# Editing a nanobody against a clostridial PqqD family protein

The target is a PqqD family protein from Clostridia: MKLKDTYISHESDGEQVLVDTSCEFSGVIRNNSTSAFIVELLRHDTTLDEIADAMFEKYDAPRDRLRADAEAVIEKLRSVGAIEE

The binder starts as this nanobody, numbered sequentially along its chain: QVQLQESGGGLVQPGGSLRLSCAASGSFDDILAMGWYRQDPGKGRELVALIVNDKYPEYAGSVKGRFTISRDNAKNTVYLEMSSLKPEDTAVYYCNAVVEYSEDRYEPFWGQGTQVTVSS

The two are predicted to dock like this:
Amino acid sequence: MKLKDTYISHESDGEQVLVDTSCEFSGVIRNNSTSAFIVELLRHDTTLDEIADAMFEKYDAPRDRLRADAEAVIEKLRSVGAIEE
Amino acid sequence: QVQLQESGGGLVQPGGSLRLSCAASGSFDDILAMGWYRQDPGKGRELVALIVNDKYPEYAGSVKGRFTISRDNAKNTVYLEMSSLKPEDTAVYYCNAVVEYSEDRYEPFWGQGTQVTVSS
Repeated sequence: MKLKDTYISHESDGEQVLVDTSCEFSGVIRNNSTSAFIVELLRHDTTLDEIADAMFEKYDAPRDRLRADAEAVIEKLRSVGAIEE
Repeated sequence: QVQLQESGGGLVQPGGSLRLSCAASGSFDDILAMGWYRQDPGKGRELVALIVNDKYPEYAGSVKGRFTISRDNAKNTVYLEMSSLKPEDTAVYYCNAVVEYSEDRYEPFWGQGTQVTVSS
């Protein structure tokens, strides 16, 4: 899975803003730094477990918690049609 | 609730220049992004250029170096400076605005389109 290529990102004041440039427009997404880290991993085809492993290397938290957080971010992106399977 | 008025289209010879303008009016808190899309008959609209705020332009590869997008936030107006025009640039050009109504609530709006024709 990966983020659709039609999304462009900009950073402002520690917040990531994703804008869908497609004519089918699915919205604008604002991400905190943790969600932004996950989104940048989704720029390339990847899996939830690969994302969880990368988060586990970066954050001092249990891996099962990090995997659940990543899954929640991915499901939010899916709900607006931003994920390409 | 947001109206977009395009102007500046027309007929031009290859190698010529045009400037498109699009002014937004209506009820809104802010316009996050404005841009231009174009459409050939029977095809979908494709991105030409988009500018986020007044600082972050994005261009289709086919127009990079020939087109310049700019935005006057005080007038809620976007401009497309088109130079070195080619017959392949012939299309209906649609203004687009991504409007913010409240925190995390955005809607796209579209103009009626303006014809650009590049022909000898």

Every structure and every verdict on binding here comes from computation, not from measurement.

## Tyr106Arg

The starting nanobody has no reliable placement on the target, so its contacts are unknown. What happens when Tyr106, in its CDR3 loop, becomes arginine?

The edit is predicted to destabilize the complex and is dropped. It trades an aromatic ring for a positive charge, but this candidate cannot be placed reliably either, so no contact explains the result.

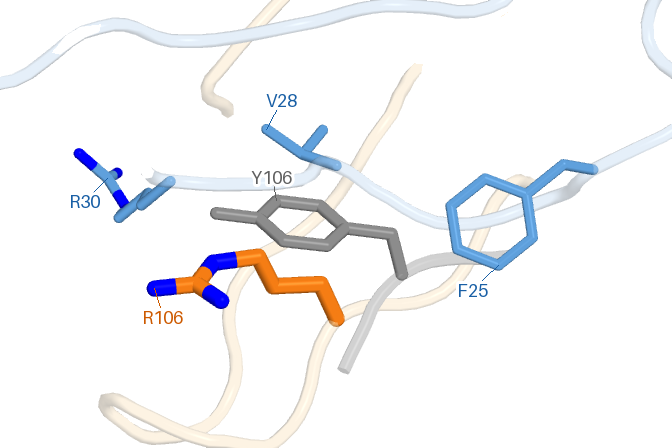
Tyr106Arg, with the old side chain gray, the new one orange, and target Phe25, Val28 and Arg30 blue. Throughout, dashed lines are the polar contacts of just the one model drawn; some don't hold up in repeat predictions, and the text doesn't count them.

## Val52Gln and Glu107Leu

Neither Val52 in CDR2 nor Glu107 in CDR3 has a known partner. What if the first turns polar and the second hydrophobic?

Predicted stability stays about the same, and the parent sequence, the best design so far, is retained. The binding position remains uncertain.

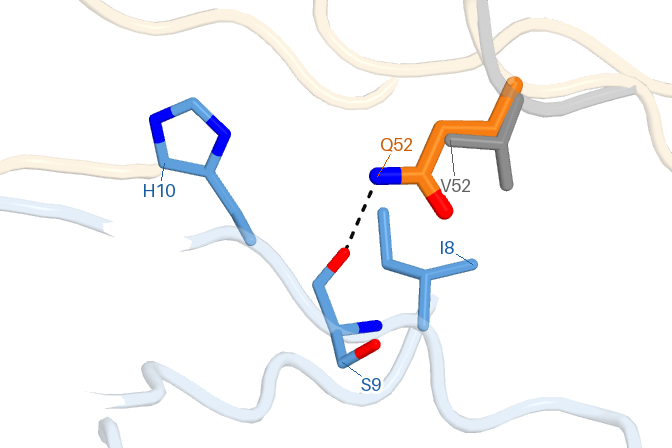
Val52Gln, with the old binder laid onto the new pose and target Ile8, Ser9 and His10 drawn.

## Val52Ile

Does the binder's Val52, still without assignable contacts, fare differently as isoleucine, one carbon larger?

The modelled interface is essentially unchanged, and the edit is set aside. Without a dependable pose, this says little about the position's preferences.

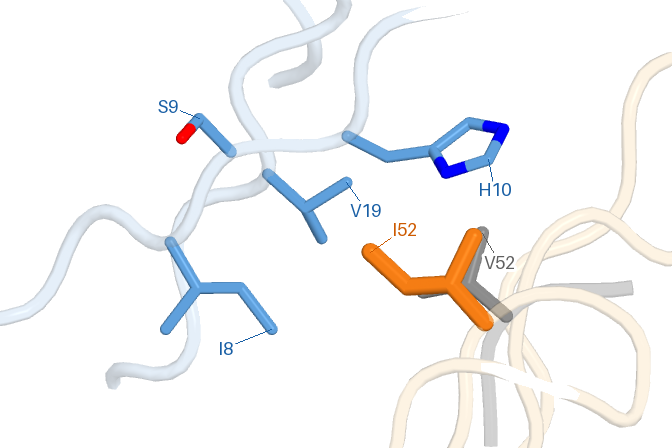
Val52Ile with target Ile8, Ser9, His10 and Val19.

## Pro57Thr and Pro108Arg

What comes of replacing two prolines with unknown contacts, Pro57 in CDR2 by threonine and Pro108 in CDR3 by arginine?

The pair is predicted to stabilize the complex and enters the parent sequence. The nanobody now settles into a defined pose. Its Arg108 hydrogen-bonds to the backbone of target Asp20 and Phe25 and rests against Cys23 and Ser26, while its Thr57 finds no consistent partner. Arginine can donate hydrogen bonds to several exposed carbonyls, which plausibly suits this target loop. Removing either proline could also free the binder's backbone, so the credit cannot be divided.

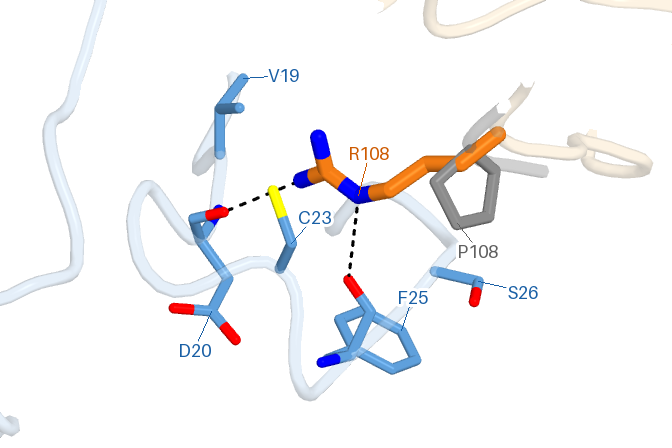
Pro108Arg with target Val19, Asp20, Cys23, Phe25 and Ser26.

## Tyr56Gly

Tyr56 in CDR2 lies against Ile8 and His10 on a target strand. What follows when glycine removes its side chain?

The modelled interface holds roughly level, and the parent sequence keeps tyrosine. Gly56 only grazes target His10, suggesting that the ring's packing brings little net benefit.

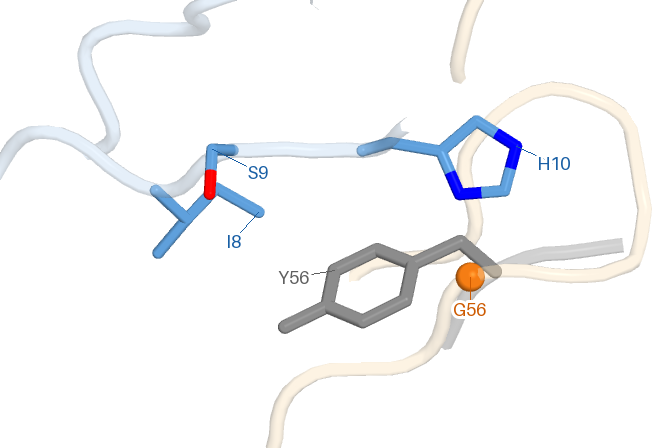
Tyr56Gly with target Ile8, Ser9 and His10.

## Asn53Thr and Val98Thr

Asn53 in CDR2 brushes target His10, and Val98 in CDR3 lightly meets target Ser26 and Val28. How does threonine do at both positions?

The modelled interface deteriorates, and neither edit is kept. The pose becomes uncertain again. A hydroxyl beside the target's hydrophobic Val28 may be unfavorable, although the edit at 53 could equally be responsible.

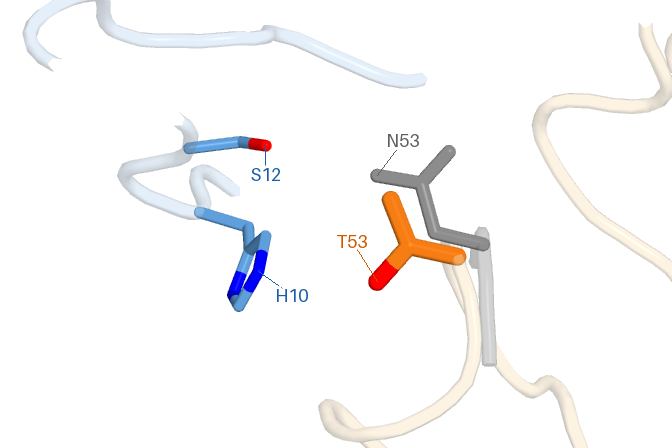
Asn53Thr with target His10 and Ser12.

## Tyr56Phe

What if the binder's Tyr56, resting on target Ile8 and His10, loses only its hydroxyl?

This is predicted to destabilize the complex, so tyrosine stays. Phe56 touches the same residues, and the contacts leave the loss unexplained. A simple need for the hydroxyl does not fit, because glycine lacks it too and is tolerated.

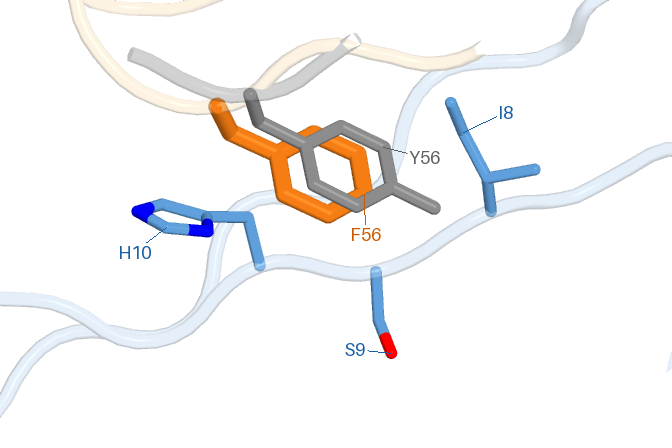
Tyr56Phe with target Ile8, Ser9 and His10.

## Lys55Glu and Tyr106Gly

Lys55 in CDR2 scarcely reaches target His10, whereas the binder's Tyr106 covers target Gly27 and Val28 and hydrogen-bonds to Arg30. What results from reversing the lysine's charge and removing the tyrosine's side chain?

The modelled interface improves, and both edits carry forward. Glu55 packs against target His10 and hydrogen-bonds to it, while Gly106 just skims target Ser26 and Gly27. Elsewhere, binder Glu100 settles against target Val28 and Arg30, and binder Asp104 forms a salt bridge with target Lys76. Glutamate may be the better partner for histidine, or glycine may let CDR3 adjust; this candidate cannot distinguish the two.

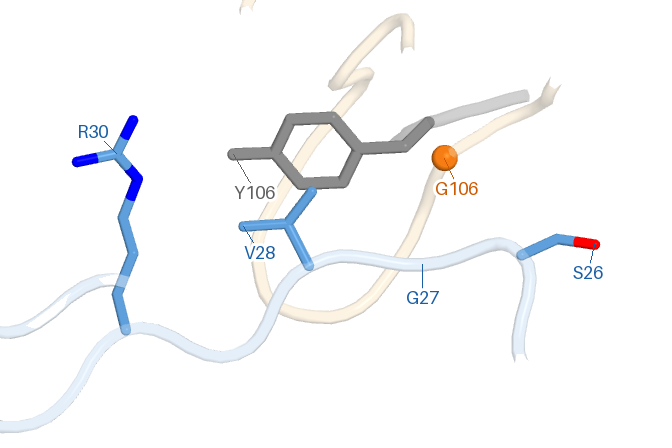
Tyr106Gly with target Ser26, Gly27, Val28 and Arg30.

## Asn53Arg, Tyr56Phe, Arg105Tyr and Gly106Phe

In CDR2, Asn53 leans on target His10, and Tyr56 on target Ile8 and His10. In CDR3, Arg105 grazes target Gly27, and Gly106 target Ser26 and Gly27. How do an arginine and three aromatic replacements fare?

Together they are predicted to destabilize the complex and are discarded. Arg53 makes a salt bridge with target Glu15 but sits near the target's positive Arg30. Phe56 keeps the old contacts, Tyr105 has no lasting ones, and Phe106 covers target Val28 and Arg30. Binder Glu100 loses its packing there, and binder Asp104 its salt bridge. Repulsion and displacement may both contribute, and Tyr56Phe is already unfavorable alone.

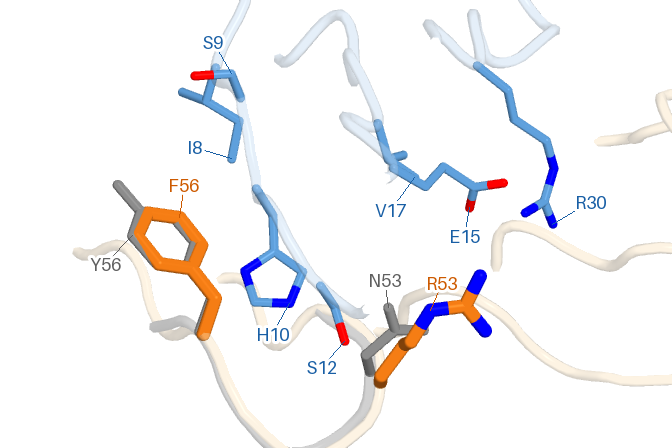
Tyr56Phe and Asn53Arg with target residues including Ile8, His10, Glu15 and Arg30.

## Leu32Phe and Tyr56Arg

Leu32 in CDR1 sits against target Val28, and binder Tyr56 against target Ile8 and His10. What if the first gains a ring and the second swaps its ring for a charge?

The modelled interface deteriorates, leaving the parent sequence in place. Phe32 reaches target Val17, Val19 and Val28, and Arg56 hydrogen-bonds to the backbone of target Ser9. However, binder positions 50 and 56 both lose their packing on target Ile8. The new side chains may shift CDR2 along the strand, though neither edit is tested alone.

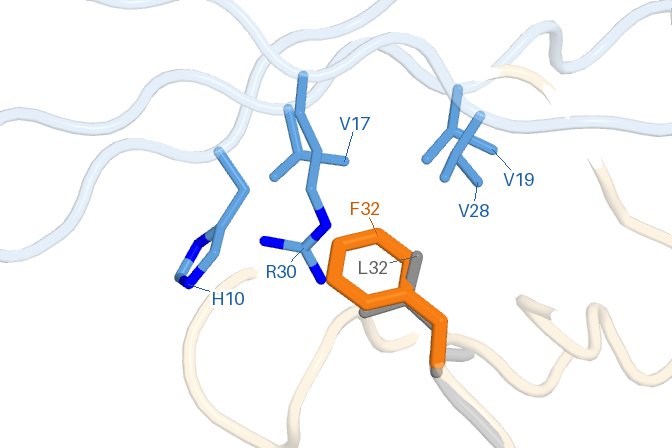
Leu32Phe with target His10, Val17, Val19, Val28 and Arg30.

## Arg105Asp and Arg108Lys

Binder Arg105 brushes target Gly27, while binder Arg108 bonds to the backbone of target Asp20 and Phe25 and touches Cys23 and Ser26. What do aspartate and lysine do in their places?

The candidate is predicted to destabilize the complex, so both arginines stay. Asp105 makes only glancing contact with target Gly27 and Val28. Lys108 still engages target Cys23 and Phe25 but loses Asp20 and Ser26, and binder Leu50 leaves target Ile8. Lysine's single amino group probably cannot span the loop as arginine's broad guanidinium does, though the charge reversal at 105 may also matter.

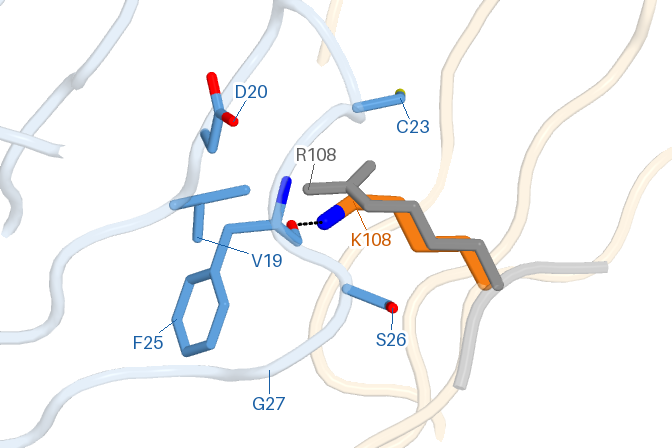
Arg108Lys with target residues including Asp20, Cys23, Phe25 and Ser26.

## Leu32Val

What happens when the binder's Leu32, in contact with target Val28, shrinks to valine?

The modelled interface improves, and Val32 joins the parent sequence. It still meets target Val28, while binder Leu50 and Val52 now both reach target Val19. The shorter side chain seems to let its neighbors sit closer to this hydrophobic patch, so an edit's benefit can appear at other residues.

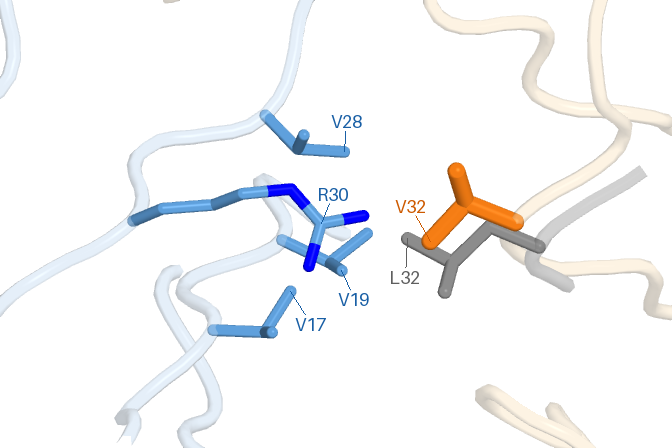
Leu32Val with target Val17, Val19, Val28 and Arg30.

## Tyr56Asn, Asp104Tyr, Arg105Thr and Arg108Glu

On the binder, Tyr56 touches target Ile8 and His10, Asp104 pairs with target Lys76, Arg105 skims target Gly27, and Arg108 holds the target loop from Asp20 to Ser26. What follows from replacing all four?

The modelled interface deteriorates sharply, and the candidate is rejected. No trustworthy pose remains. Arg108Glu is a likely contributor, since a carboxylate cannot donate hydrogen bonds to backbone carbonyls, but Asp104Tyr also removes a salt-bridging charge, and no edit is isolated.

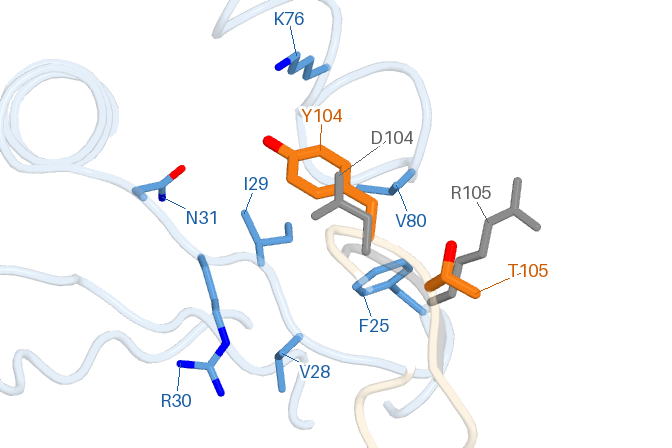
Asp104Tyr and Arg105Thr with target residues including Phe25, Val28, Arg30 and Lys76.

## Leu50Phe and Glu107Gly

Leu50 in CDR2 nestles against target Ile8 and Val19, and binder Glu107 hardly meets target Ser26. How does the complex respond to phenylalanine and glycine here?

The edits are predicted to destabilize it and are not kept. Phe50 adds target Thr21 to its contacts, and Gly107 remains marginal. Binder Val52 moves from target Val19 to Ile8, while binder Glu100 comes off target Val28. The ring may be too bulky for the existing fit, or glycine may loosen CDR3.

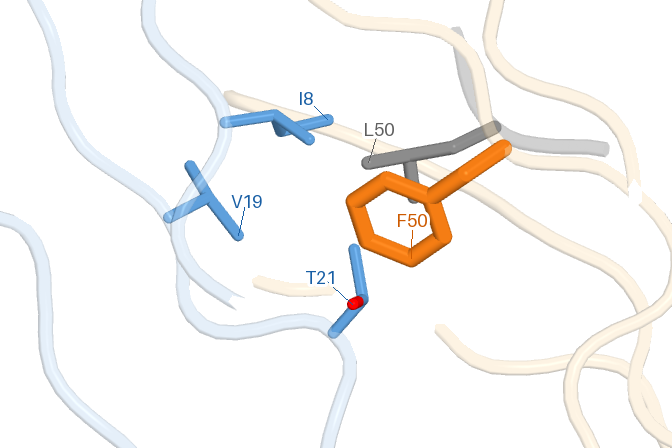
Leu50Phe with target Ile8, Val19 and Thr21.

## Glu55Leu, Tyr56Leu, Glu100Tyr and Gly106Ser

Binder Glu55 hydrogen-bonds to target His10 and Ser12, and its neighbor Tyr56 rests on target Ile8 and His10. Binder Glu100 touches target Val28 and forms a salt bridge with Arg30, while binder Gly106 grazes target Ser26 and Gly27. What if these become two leucines, a tyrosine and a serine?

This candidate is predicted to destabilize the complex greatly, and the parent sequence stands. Both leucines pack only on target His10, and Tyr100 touches target Arg30 without a charge to pair with it. Binder Leu50 loses target Val19, and binder Asp104 its salt bridge. New contacts, including a hydrogen bond from Ser106 to the backbone of target Val28, do not compensate. Losing both glutamates' polar interactions is a plausible cause, though unproven.

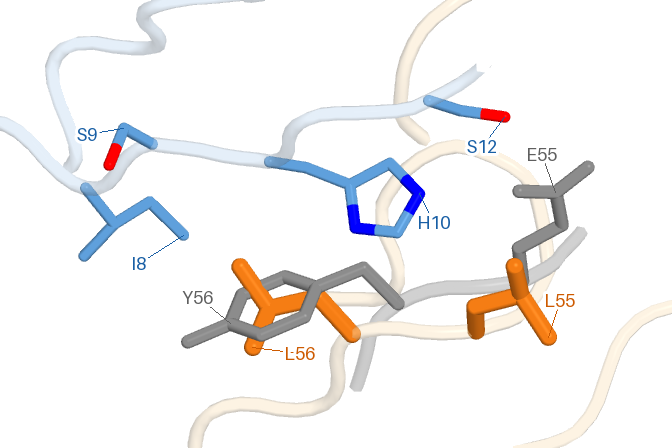
Tyr56Leu and Glu55Leu with target Ile8, Ser9, His10 and Ser12.

## Gly106Tyr

Binder Gly106 only skims target Ser26 and Gly27. What does restoring the original tyrosine do?

Predicted stability hardly moves, so glycine stays. Tyr106 again covers target Gly27 and Val28 and hydrogen-bonds to Arg30, but binder Glu100 loses its packing on target Val28 and Arg30, and binder Leu50 leaves target Val19. Gains and losses appear to cancel. This suggests that Lys55Glu supplies the benefit in its earlier pairing with Tyr106Gly.

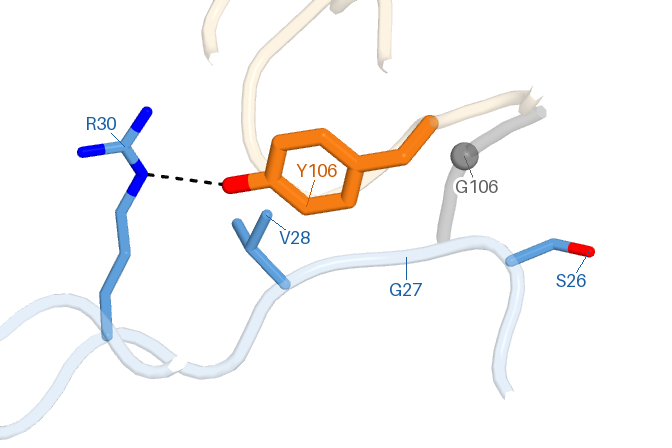
Gly106Tyr with target Ser26, Gly27, Val28 and Arg30.

## Val52Ile, Tyr56Gly, Val98Ile and Gly106Tyr

In CDR2, Val52 meets target His10 and Val19, and Tyr56 target Ile8 and His10. In CDR3, Val98 and Gly106 lightly touch the target stretch from Ser26 to Val28. What happens when both valines become isoleucine, position 56 loses its ring and position 106 gains one?

The modelled interface improves, and all four edits are kept. Ile52 spans target Ile8, His10, Val17 and Val19, while Gly56 just brushes His10. Ile98 packs against target Val28, and Tyr106 regains target Gly27, Val28 and Arg30. Binder Glu100 gives up its packing, and binder Asp104 its salt bridge.

The edits at 56 and 106 are each neutral alone, so fuller hydrophobic packing by the isoleucines is a reasonable explanation. Val52Ile is also neutral in the starting nanobody, so any benefit from it probably depends on a settled pose or on the accompanying edits.

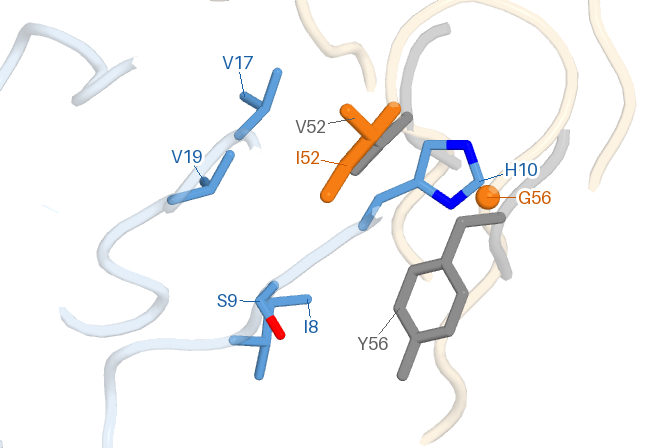
Val52Ile and Tyr56Gly with target Ile8, Ser9, His10, Val17 and Val19.

## What this target wants from a binder

The best design overall carries Leu32Val, Val52Ile, Lys55Glu, Tyr56Gly, Pro57Thr, Val98Ile and Pro108Arg: QVQLQESGGGLVQPGGSLRLSCAASGSFDDIVAMGWYRQDPGKGRELVALIINDEGTEYAGSVKGRFTISRDNAKNTVYLEMSSLKPEDTAVYYCNAIVEYSEDRYERFWGQGTQVTVSS

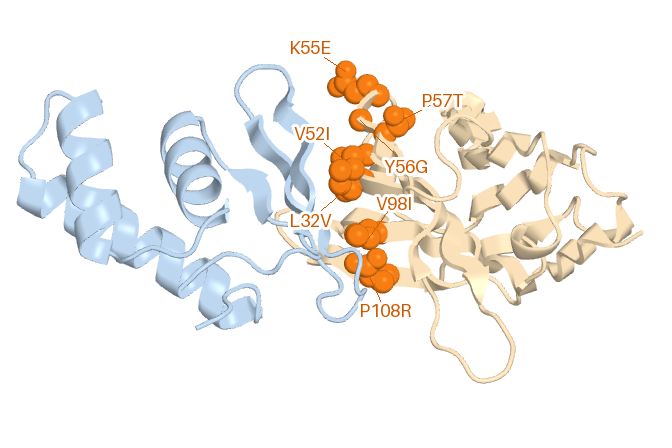
The whole final complex, with the target pale blue, the binder pale orange and side chains that differ from the start as orange spheres.

Its modelled interface is far better than the starting one, though predicted with only moderate confidence.

The predictions favor aliphatic side chains over the target's hydrophobic patch of Ile8, Val17, Val19 and Val28, supplied by binder Val32, Leu50, Ile52 and Ile98. Around that patch they favor matched polar partners: binder Arg108 for the backbone of target Asp20 and Phe25, binder Glu55 for target His10 and Ser12, and binder Glu100 for target Arg30. The unedited framework residues Tyr37, Leu47 and Trp110 together cover target Thr21 and Cys23. Binder positions 56 and 106 accept either tyrosine or glycine.

The predictions disfavor phenylalanine at binder position 56. With less certainty, because these edits come in groups, they also disfavor phenylalanine at 32 or 50, threonine at 98, and replacing Asn53, Glu55, Glu100 or Arg108. Above all, they favor side chains that fit without costing their neighbors more than they add.